The target was the protein NrdI: MLIVYASKTGNVERFVRKLPAPRLLRICTGEEEVSEPCVLLTYTTGLGQVPPEVERFARRNQTHIRAVAASGNRNWGSNYAKAADRLAASFGFKVIHKFELSGRTEDVTRFWEGVRALALPRA

The starting binder was a nanobody, numbered sequentially along its chain: QVQLVESGGGLVQAGGSLRLSCTASGRTGIIADVAWFRQAPGKERDRVSAIWFGDGDTWYHDSVKGRFTISRDNAKNTVYLQMNSLKPEDTAVYYCAATVIDLSPTFTFSDYWGQGTQVTVSS

Here is the predicted structure of the unmutated complex.
């Protein structure tokens, strides 16, 4: 599975390195193009906004993005991982997981449960 | 491989209704979602609506909320888009797309697209 991610402070980078995912693409400019289905992982700004490079990537590649997950900081309250919700509202991506900072082992499990839940009911 | 066939497009007066169908056939993995996209001349292909097979959740672009309804008939392997209160701005080629997921440990997504069906809304 192709995982496309953006990371500002290293949190999302550390999370994707915990996944047994075979392929990663880092968003640098937002002008990157994909030709296959992918899952998008993003960080959230302190105001709960989608990072500009992520929004540009999403608009350019929306036909290939099947799901989104976001890192957040619970100290931001209602803005916790809100980038995922904004992307879902704007582009119709399924939010499969939100995790704090770089995530824990449970977040890896819940991420894969979220991918499975795209096709199958949760147990 | 999966084959998708759209039908139900045509010419309709503003305020009218159409029902699009997307029928899947062939060898499939597990379908995670079906989405409808549309592309007007000179514009990008945008997601209009989606339905996720895992939980039955749906999504609608703001421009079609309250007017369009996506639904699924499992017995016929068909997804429908009921389009009511049509406007000239809805004129586009409509495409259905399916995301197929392989539930192996690394999960693999595959995309399949229909040929498109023309919808024309006259004033």
């Amino acid at each position: 599975m192709l995982i496309v991610y953006a990371s500002k402070t290293g949190n999302v980078e550390r999370f994707v390195r915990k996944l047994p995912a075979p392929r990663l693409l880092r968003i640098c400019t937002g002008e990157e193009e994909v030709s296959e289905p992918c899952v998008l992982l993003t960080y959230t700004t302190g105001l709960g906004q989608v990072p500009p490079e992520v929004e540009r990537f999403a608009r350019r590649n929306q036909t290939h993005i099947r799901a989104v997950a976001a890192s957040g900081n619970r100290n931001w309250g209602s803005n916790y991982a809100k980038a995922a919700d904004r992307l879902a509202a704007s582009f119709g991506f399924k939010v499969i997981h939100k995790f704090e900072l770089s995530g824990r082992t449970e977040d890896v499990t819940r991420f894969w449960e979220g991918v499975r839940a795209l096709a199958l009911p949760r147990a | 491989q999966v084959q998708l066939v759209e039908s139900g497009g045509g010419l309709v007066q503003a305020g009218g209704s159409l029902r699009l169908s997307c029928t899947a056939s062939g060898r499939t993995g597990i379908i995670a979602d079906v989405a409808w996209f549309r592309q007007a001349p000179g514009k990008e292909r945008d997601r209009v609506s989606a339905i996720w097979f895992g939980d039955g959740d749906t999504w609608y672009h703001d421009s079609v909320k309250g007017r369009f309804t996506i639904s699924r008939d499992n017995a016929k392997n068909t997804v429908y888009l009921q389009m009511n209160s049509l406007k000239p701005e809805d004129t586009a080629v409509y495409y259905c797309a399916a995301t197929v997921i392989d539930l192996s440990p690394t999960f693999t997504f595959s995309d399949y697209w229909g040929q498109g069906t023309q919808v024309t809304v006259s004033s």

Every structure and binding effect here was predicted by computer, not measured.

## Variant 1: F109W

We begin with F109W, in the binder's CDR3 loop. Phe109 lay against the target's Met1, Pro37, Val39, Val115 and Leu118. Predicted affinity declined from the starting design, our first reference. Tryptophan kept those partners and added Arg66, but binder Ala32 lost target Ala119, and binder Phe107 lost target Trp112. The larger ring probably displaced other parts of the interface.

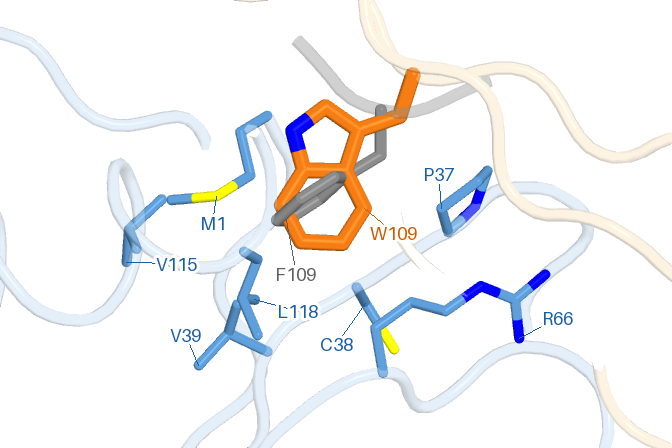
F109W is shown with the old side chain gray, the new one orange, and target residues, including Met1, Pro37 and Val39, blue. Each close-up shows one of several predicted models, with close polar atoms joined by dashes; a bond that most other predictions lack is treated as absent in the text.

## Variant 2: T106G

T106G replaced a CDR3 threonine that only grazed target Met1. This variant behaved as an improved binder in the prediction and became the reference. Glycine merely brushed target Met1 and Trp112, so contacts hardly explain the gain. Perhaps its flexible backbone let the loop settle more comfortably.

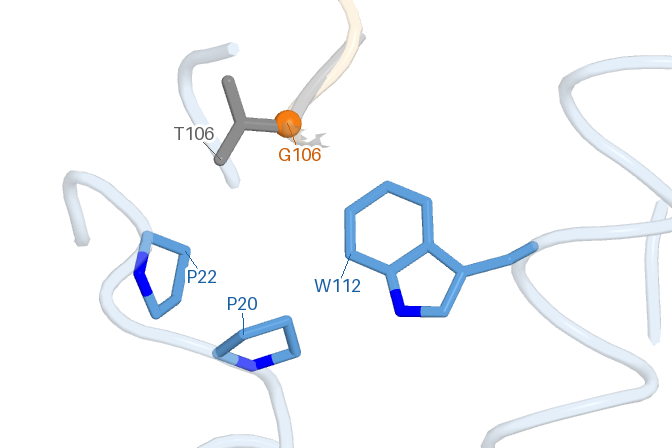
T106G appears with target Pro20, Pro22 and Trp112.

## Variant 3: D33E, G54S, D57E, L103P

Next came D33E, G54S, D57E and L103P. On the target, binder Asp33 had skimmed Arg66, Gly54 had shared a backbone hydrogen bond with Leu118, Asp57 had formed a salt bridge with Lys94, and Leu103 had rested on Arg116 and Leu120. Set against the reference, predicted binding was far inferior.

Both glutamates kept the old contacts, and Ser54 bonded instead to the backbone of target Arg122. Pro103 made no lasting contact, and binder Phe107 lost its backbone bond to target Met1. Proline may have distorted CDR3, though it was never tested alone.

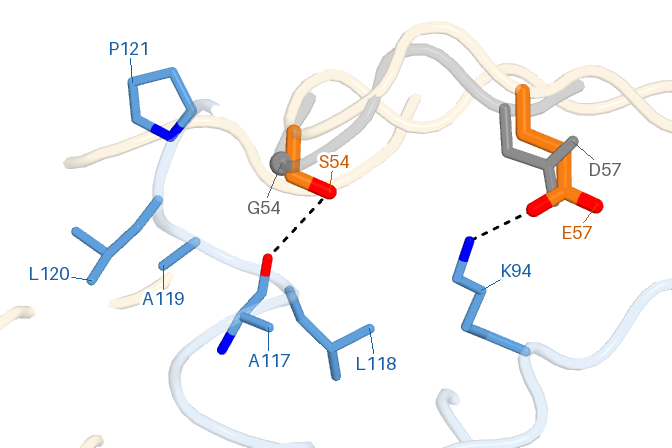
G54S and D57E are shown with target Lys94 and Ala117 through Pro121.

## Variant 4: D57P

D57P changed the CDR2 aspartate that paired with target Lys94. Predicted affinity fell steeply from the reference, and the complex could not be modelled reliably. Proline removes the charge and constrains the backbone, and either might have been responsible.

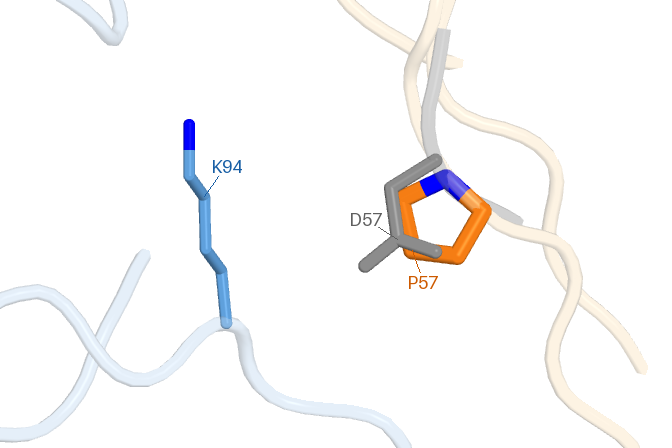
D57P is shown with target Lys94.

## Variant 5: I30L, A32S, D33E

I30L, A32S and D33E all lay in CDR1. Ile30 had touched target Ala119, Ala32 had touched target Leu118 and Ala119, and Asp33 had just reached target Arg66. The variant was modelled as an improved binder and became the reference, with T106G retained.

Leu30 extended to target Leu120, while Ser32 and Glu33 kept their predecessors' partners. Binder Gly106 gained a backbone bond to target Met1, although binder Leu103 let go of Leu120. Broader nonpolar contact from Leu30 may have helped, but we cannot credit any one substitution.

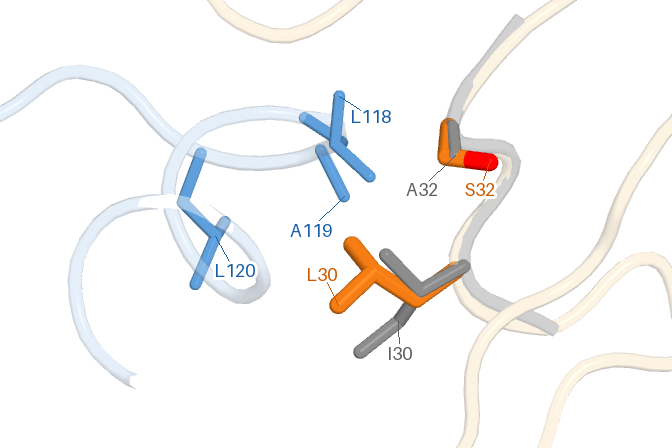
A32S and I30L appear with target Leu118, Ala119 and Leu120.

## Variant 6: E33A, G54A, F109L

E33A, G54A and F109L altered a glutamate at the edge of target Arg66, the glycine bonded to target Leu118, and the ring lying on target Met1, Pro37, Val39, Arg66 and Leu118. Computed binding was far inferior to the reference. No trustworthy arrangement emerged, so contacts cannot tell us why, although losing the aromatic ring is a plausible contributor.

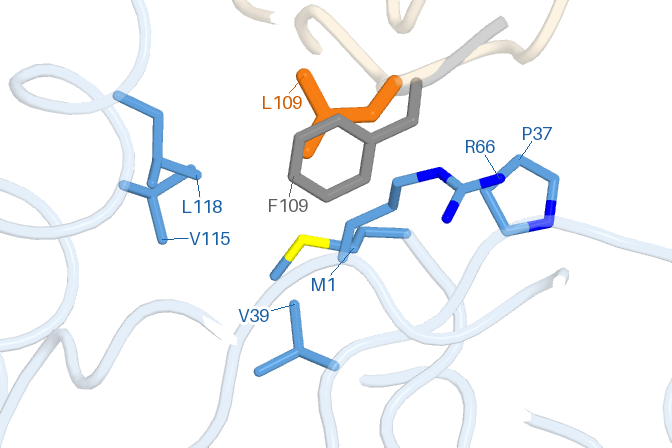
F109L, laid onto the earlier design's pose, is shown with target Met1, Pro37, Val39 and Leu118.

## Variant 7: D111E

D111E lengthened a CDR3 aspartate that touched target Pro37 and formed a salt bridge with target Arg66. Predicted affinity showed no real departure from the reference, which stayed. Glu111 kept Pro37 and traded the bridge for a hydrogen bond to target His64, apparently an even exchange.

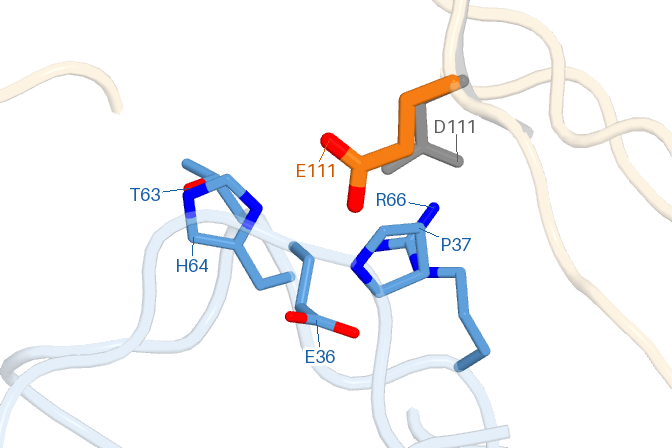
D111E appears with target Pro37, His64 and Arg66.

## Variant 8: G54A, T58I, I101L

Now consider G54A, T58I and I101L. Gly54 had its backbone bond to target Leu118, Thr58 in CDR2 had no regular partner, and Ile101 in CDR3 touched target Val115. The variant was predicted to be roughly equivalent to the reference and was not kept.

Ala54 lay against target Ala119 and Leu120, and Leu101 added Ala119. These nonpolar gains may have offset the backbone bonds lost at binder positions 54 and 107. Ile58 remained unengaged.

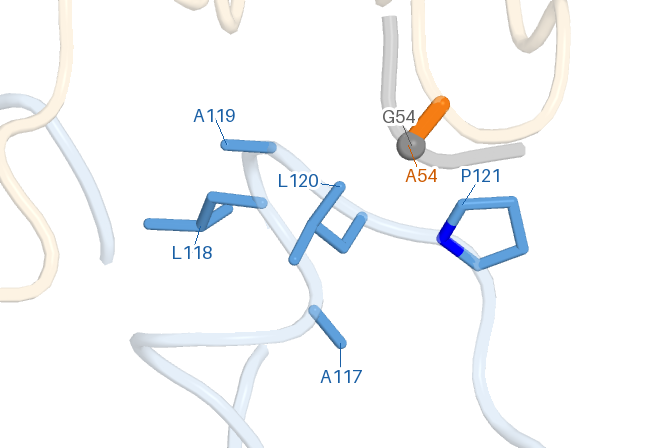
G54A is shown with target Ala117 through Pro121.

## Variant 9: S32A, G54S, G106T, D111E

S32A and G106T restored starting residues, alongside G54S and D111E. Ser32 had touched target Leu118 and Ala119, Gly54 and Gly106 had bonded to target Leu118 and Met1 respectively, and Asp111 had paired with target Arg66. Against the reference, modelled binding was inferior.

Ser54 bonded to the backbone of target Ala117, and Glu111 to target His64. However, Thr106 lost the Met1 bond, Ala32 lost Leu118, and binder Leu30 came away from target Ala119 and Leu120. Undoing the helpful T106G probably contributed.

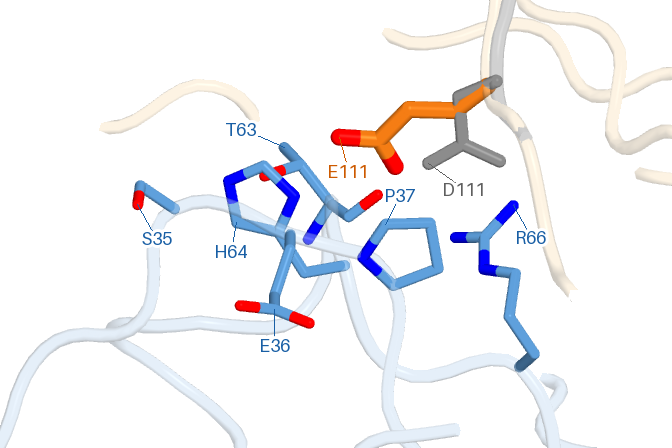
D111E is shown with target Glu36, Pro37, His64 and Arg66.

## Variant 10: G54A

Here G54A came alone, again replacing the glycine bonded to target Leu118. Expected affinity was essentially unchanged, and the reference stood. Ala54 exchanged that bond for contact with target Leu120, suggesting the bond was replaceable. G54A by itself therefore did not account for variant 6.

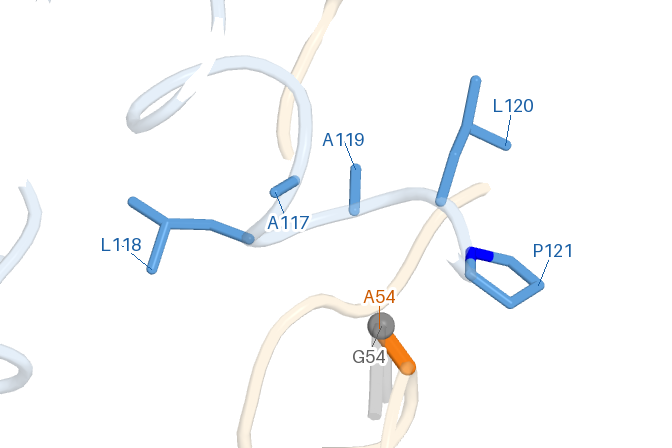
G54A appears with target Leu118, Ala119 and Leu120.

## Variant 11: F109I

F109I returned to the ring spanning target Met1, Pro37, Val39, Arg66 and Leu118. In the prediction, it behaved as a compromised binder relative to the reference. Isoleucine held only Met1 and Pro37, and CDR1 lost contacts too. Together with the tryptophan and leucine variants, this suggests that the patch suited phenylalanine's size and flat shape.

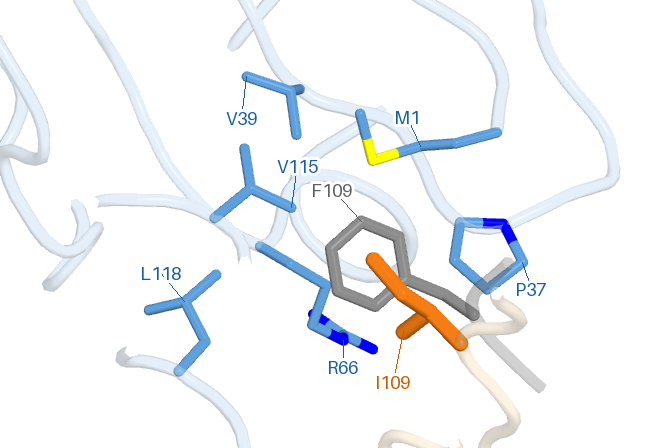
F109I is shown with target Met1, Pro37, Val39, Arg66 and Leu118.

## Variant 12: G54A, T58I, I101L, D111E

G54A, T58I, I101L and D111E combined variants 7 and 8. In the reference, Gly54 bonded to target Leu118, Thr58 had no steady partner, Ile101 touched target Val115, and Asp111 met target Pro37 and Arg66. Predicted binding proved superior, and this variant became the reference.

Ala54 met target Ala119 and Leu120, Leu101 spanned target Val115 and Ala119, and Glu111 bonded to target His64. Binder Leu103 regained Leu120, while binder Gly106 lost its bond to target Met1. The new contacts had all appeared in the two neutral variants, so they do not fully explain the gain. Small benefits may have added up.

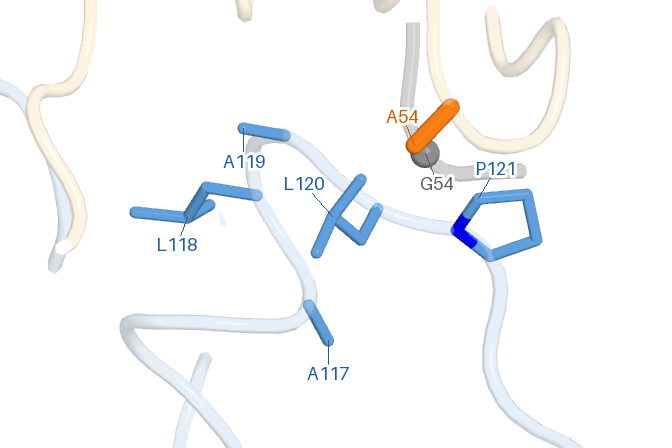
G54A is drawn with target Ala117 through Pro121.

## Variant 13: E33T, W59Y, F107E, E111Y

E33T, W59Y, F107E and E111Y spanned all three CDRs. Glu33 had grazed target Arg66. Trp59 had bonded to the backbone of target Ala88 and Ala89 and leaned on Phe91 and Gly92. Phe107 had covered target Trp112, Val115 and Arg116, and Glu111 had met target Pro37 and His64.

Computed affinity dropped far below the reference, and the binder could not be placed with confidence. Putting a charge on Phe107's largely nonpolar site was probably costly, as shrinking Trp59 may have been, but neither effect was isolated.

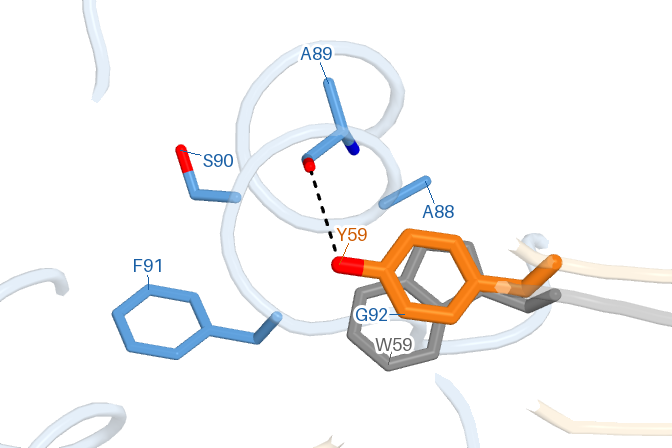
W59Y appears with target Ala88 through Gly92.

## Variant 14: E111I

E111I swapped the glutamate contacting target Pro37 and His64 for a nonpolar residue. The variant was modelled as about equivalent to the reference, which remained. Ile111 rested on target Pro37 and Arg66, and binder Glu33 formed a salt bridge with Arg66, while other CDR1 contacts fell away. Position 111 apparently did not require a charge, perhaps because Glu33 compensated.

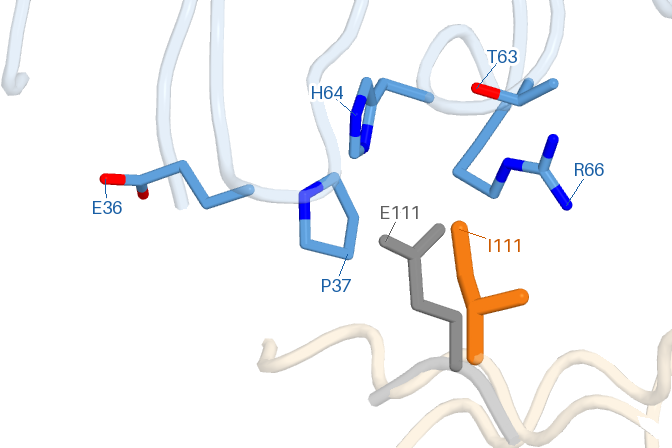
E111I is shown with target Pro37, His64 and Arg66.

## Variant 15: S32G, L101N, L103Y

S32G, L101N and L103Y all faced the target's C-terminal region. Ser32 had touched target Leu118 and Ala119, Leu101 target Val115 and Ala119, and Leu103 target Arg116 and Leu120. Compared with the reference, predicted binding was far inferior.

Gly32 had no stable contact, Asn101 bonded to the backbone of Ala119 but lost Val115, and Tyr103 only skimmed target Pro121. Together, the substitutions probably removed more nonpolar packing than the new polar contacts could repay.

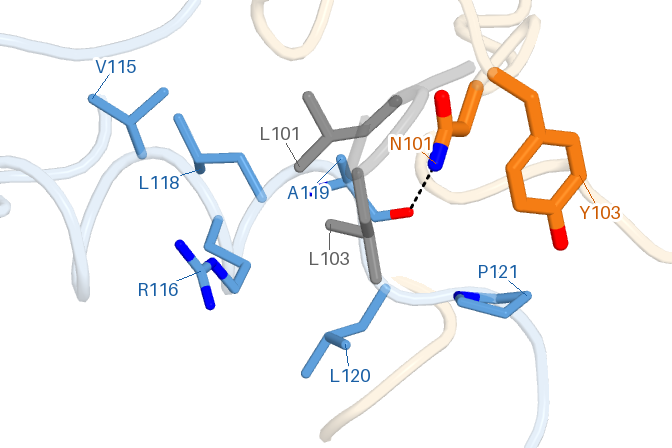
L101N and L103Y appear with target Val115, Arg116, Ala119, Leu120 and Pro121.

## What the predictions favored

The best design overall was variant 12, carrying I30L, A32S, D33E, G54A, T58I, I101L, T106G and D111E. It was predicted to bind far better than the start, with a confidently modelled interface.

Its sequence was: QVQLVESGGGLVQAGGSLRLSCTASGRTGLISEVAWFRQAPGKERDRVSAIWFADGDIWYHDSVKGRFTISRDNAKNTVYLQMNSLKPEDTAVYYCAATVLDLSPGFTFSEYWGQGTQVTVSS

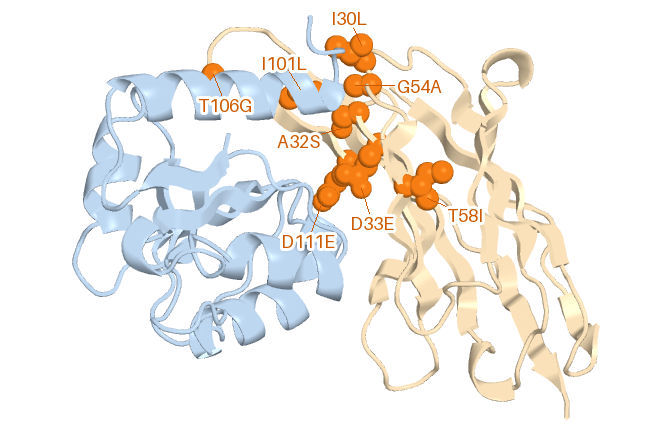
The final complex is shown with the target pale blue, the binder pale orange, and side chains that differ from the start as orange spheres.

So what did NrdI want? The predictions favored nonpolar coverage of its Trp112 to Leu120 stretch, supplied by the binder's leucines at 30, 101 and 103 and by Phe107, with small residues at 32 and 54. They preferred phenylalanine at binder position 109, against target Met1, Pro37 and Val39, and glycine at binder position 106.

The favored designs also kept binder Trp52 and Trp59 near target Gly92, binder Asp55 and Asp57 paired with target Lys94, binder Thr99 on target Arg66, and framework contacts with target Gln62 and Thr63, though most of these were never varied. Binder position 111 accepted aspartate, glutamate or isoleucine.

The predictions argued against a larger or aliphatic residue at binder position 109, and against proline at 57. On evidence from combinations only, they also cautioned against proline or tyrosine at 103, asparagine at 101 and glutamate at 107. And substitutions that looked neutral apart were still worth trying together.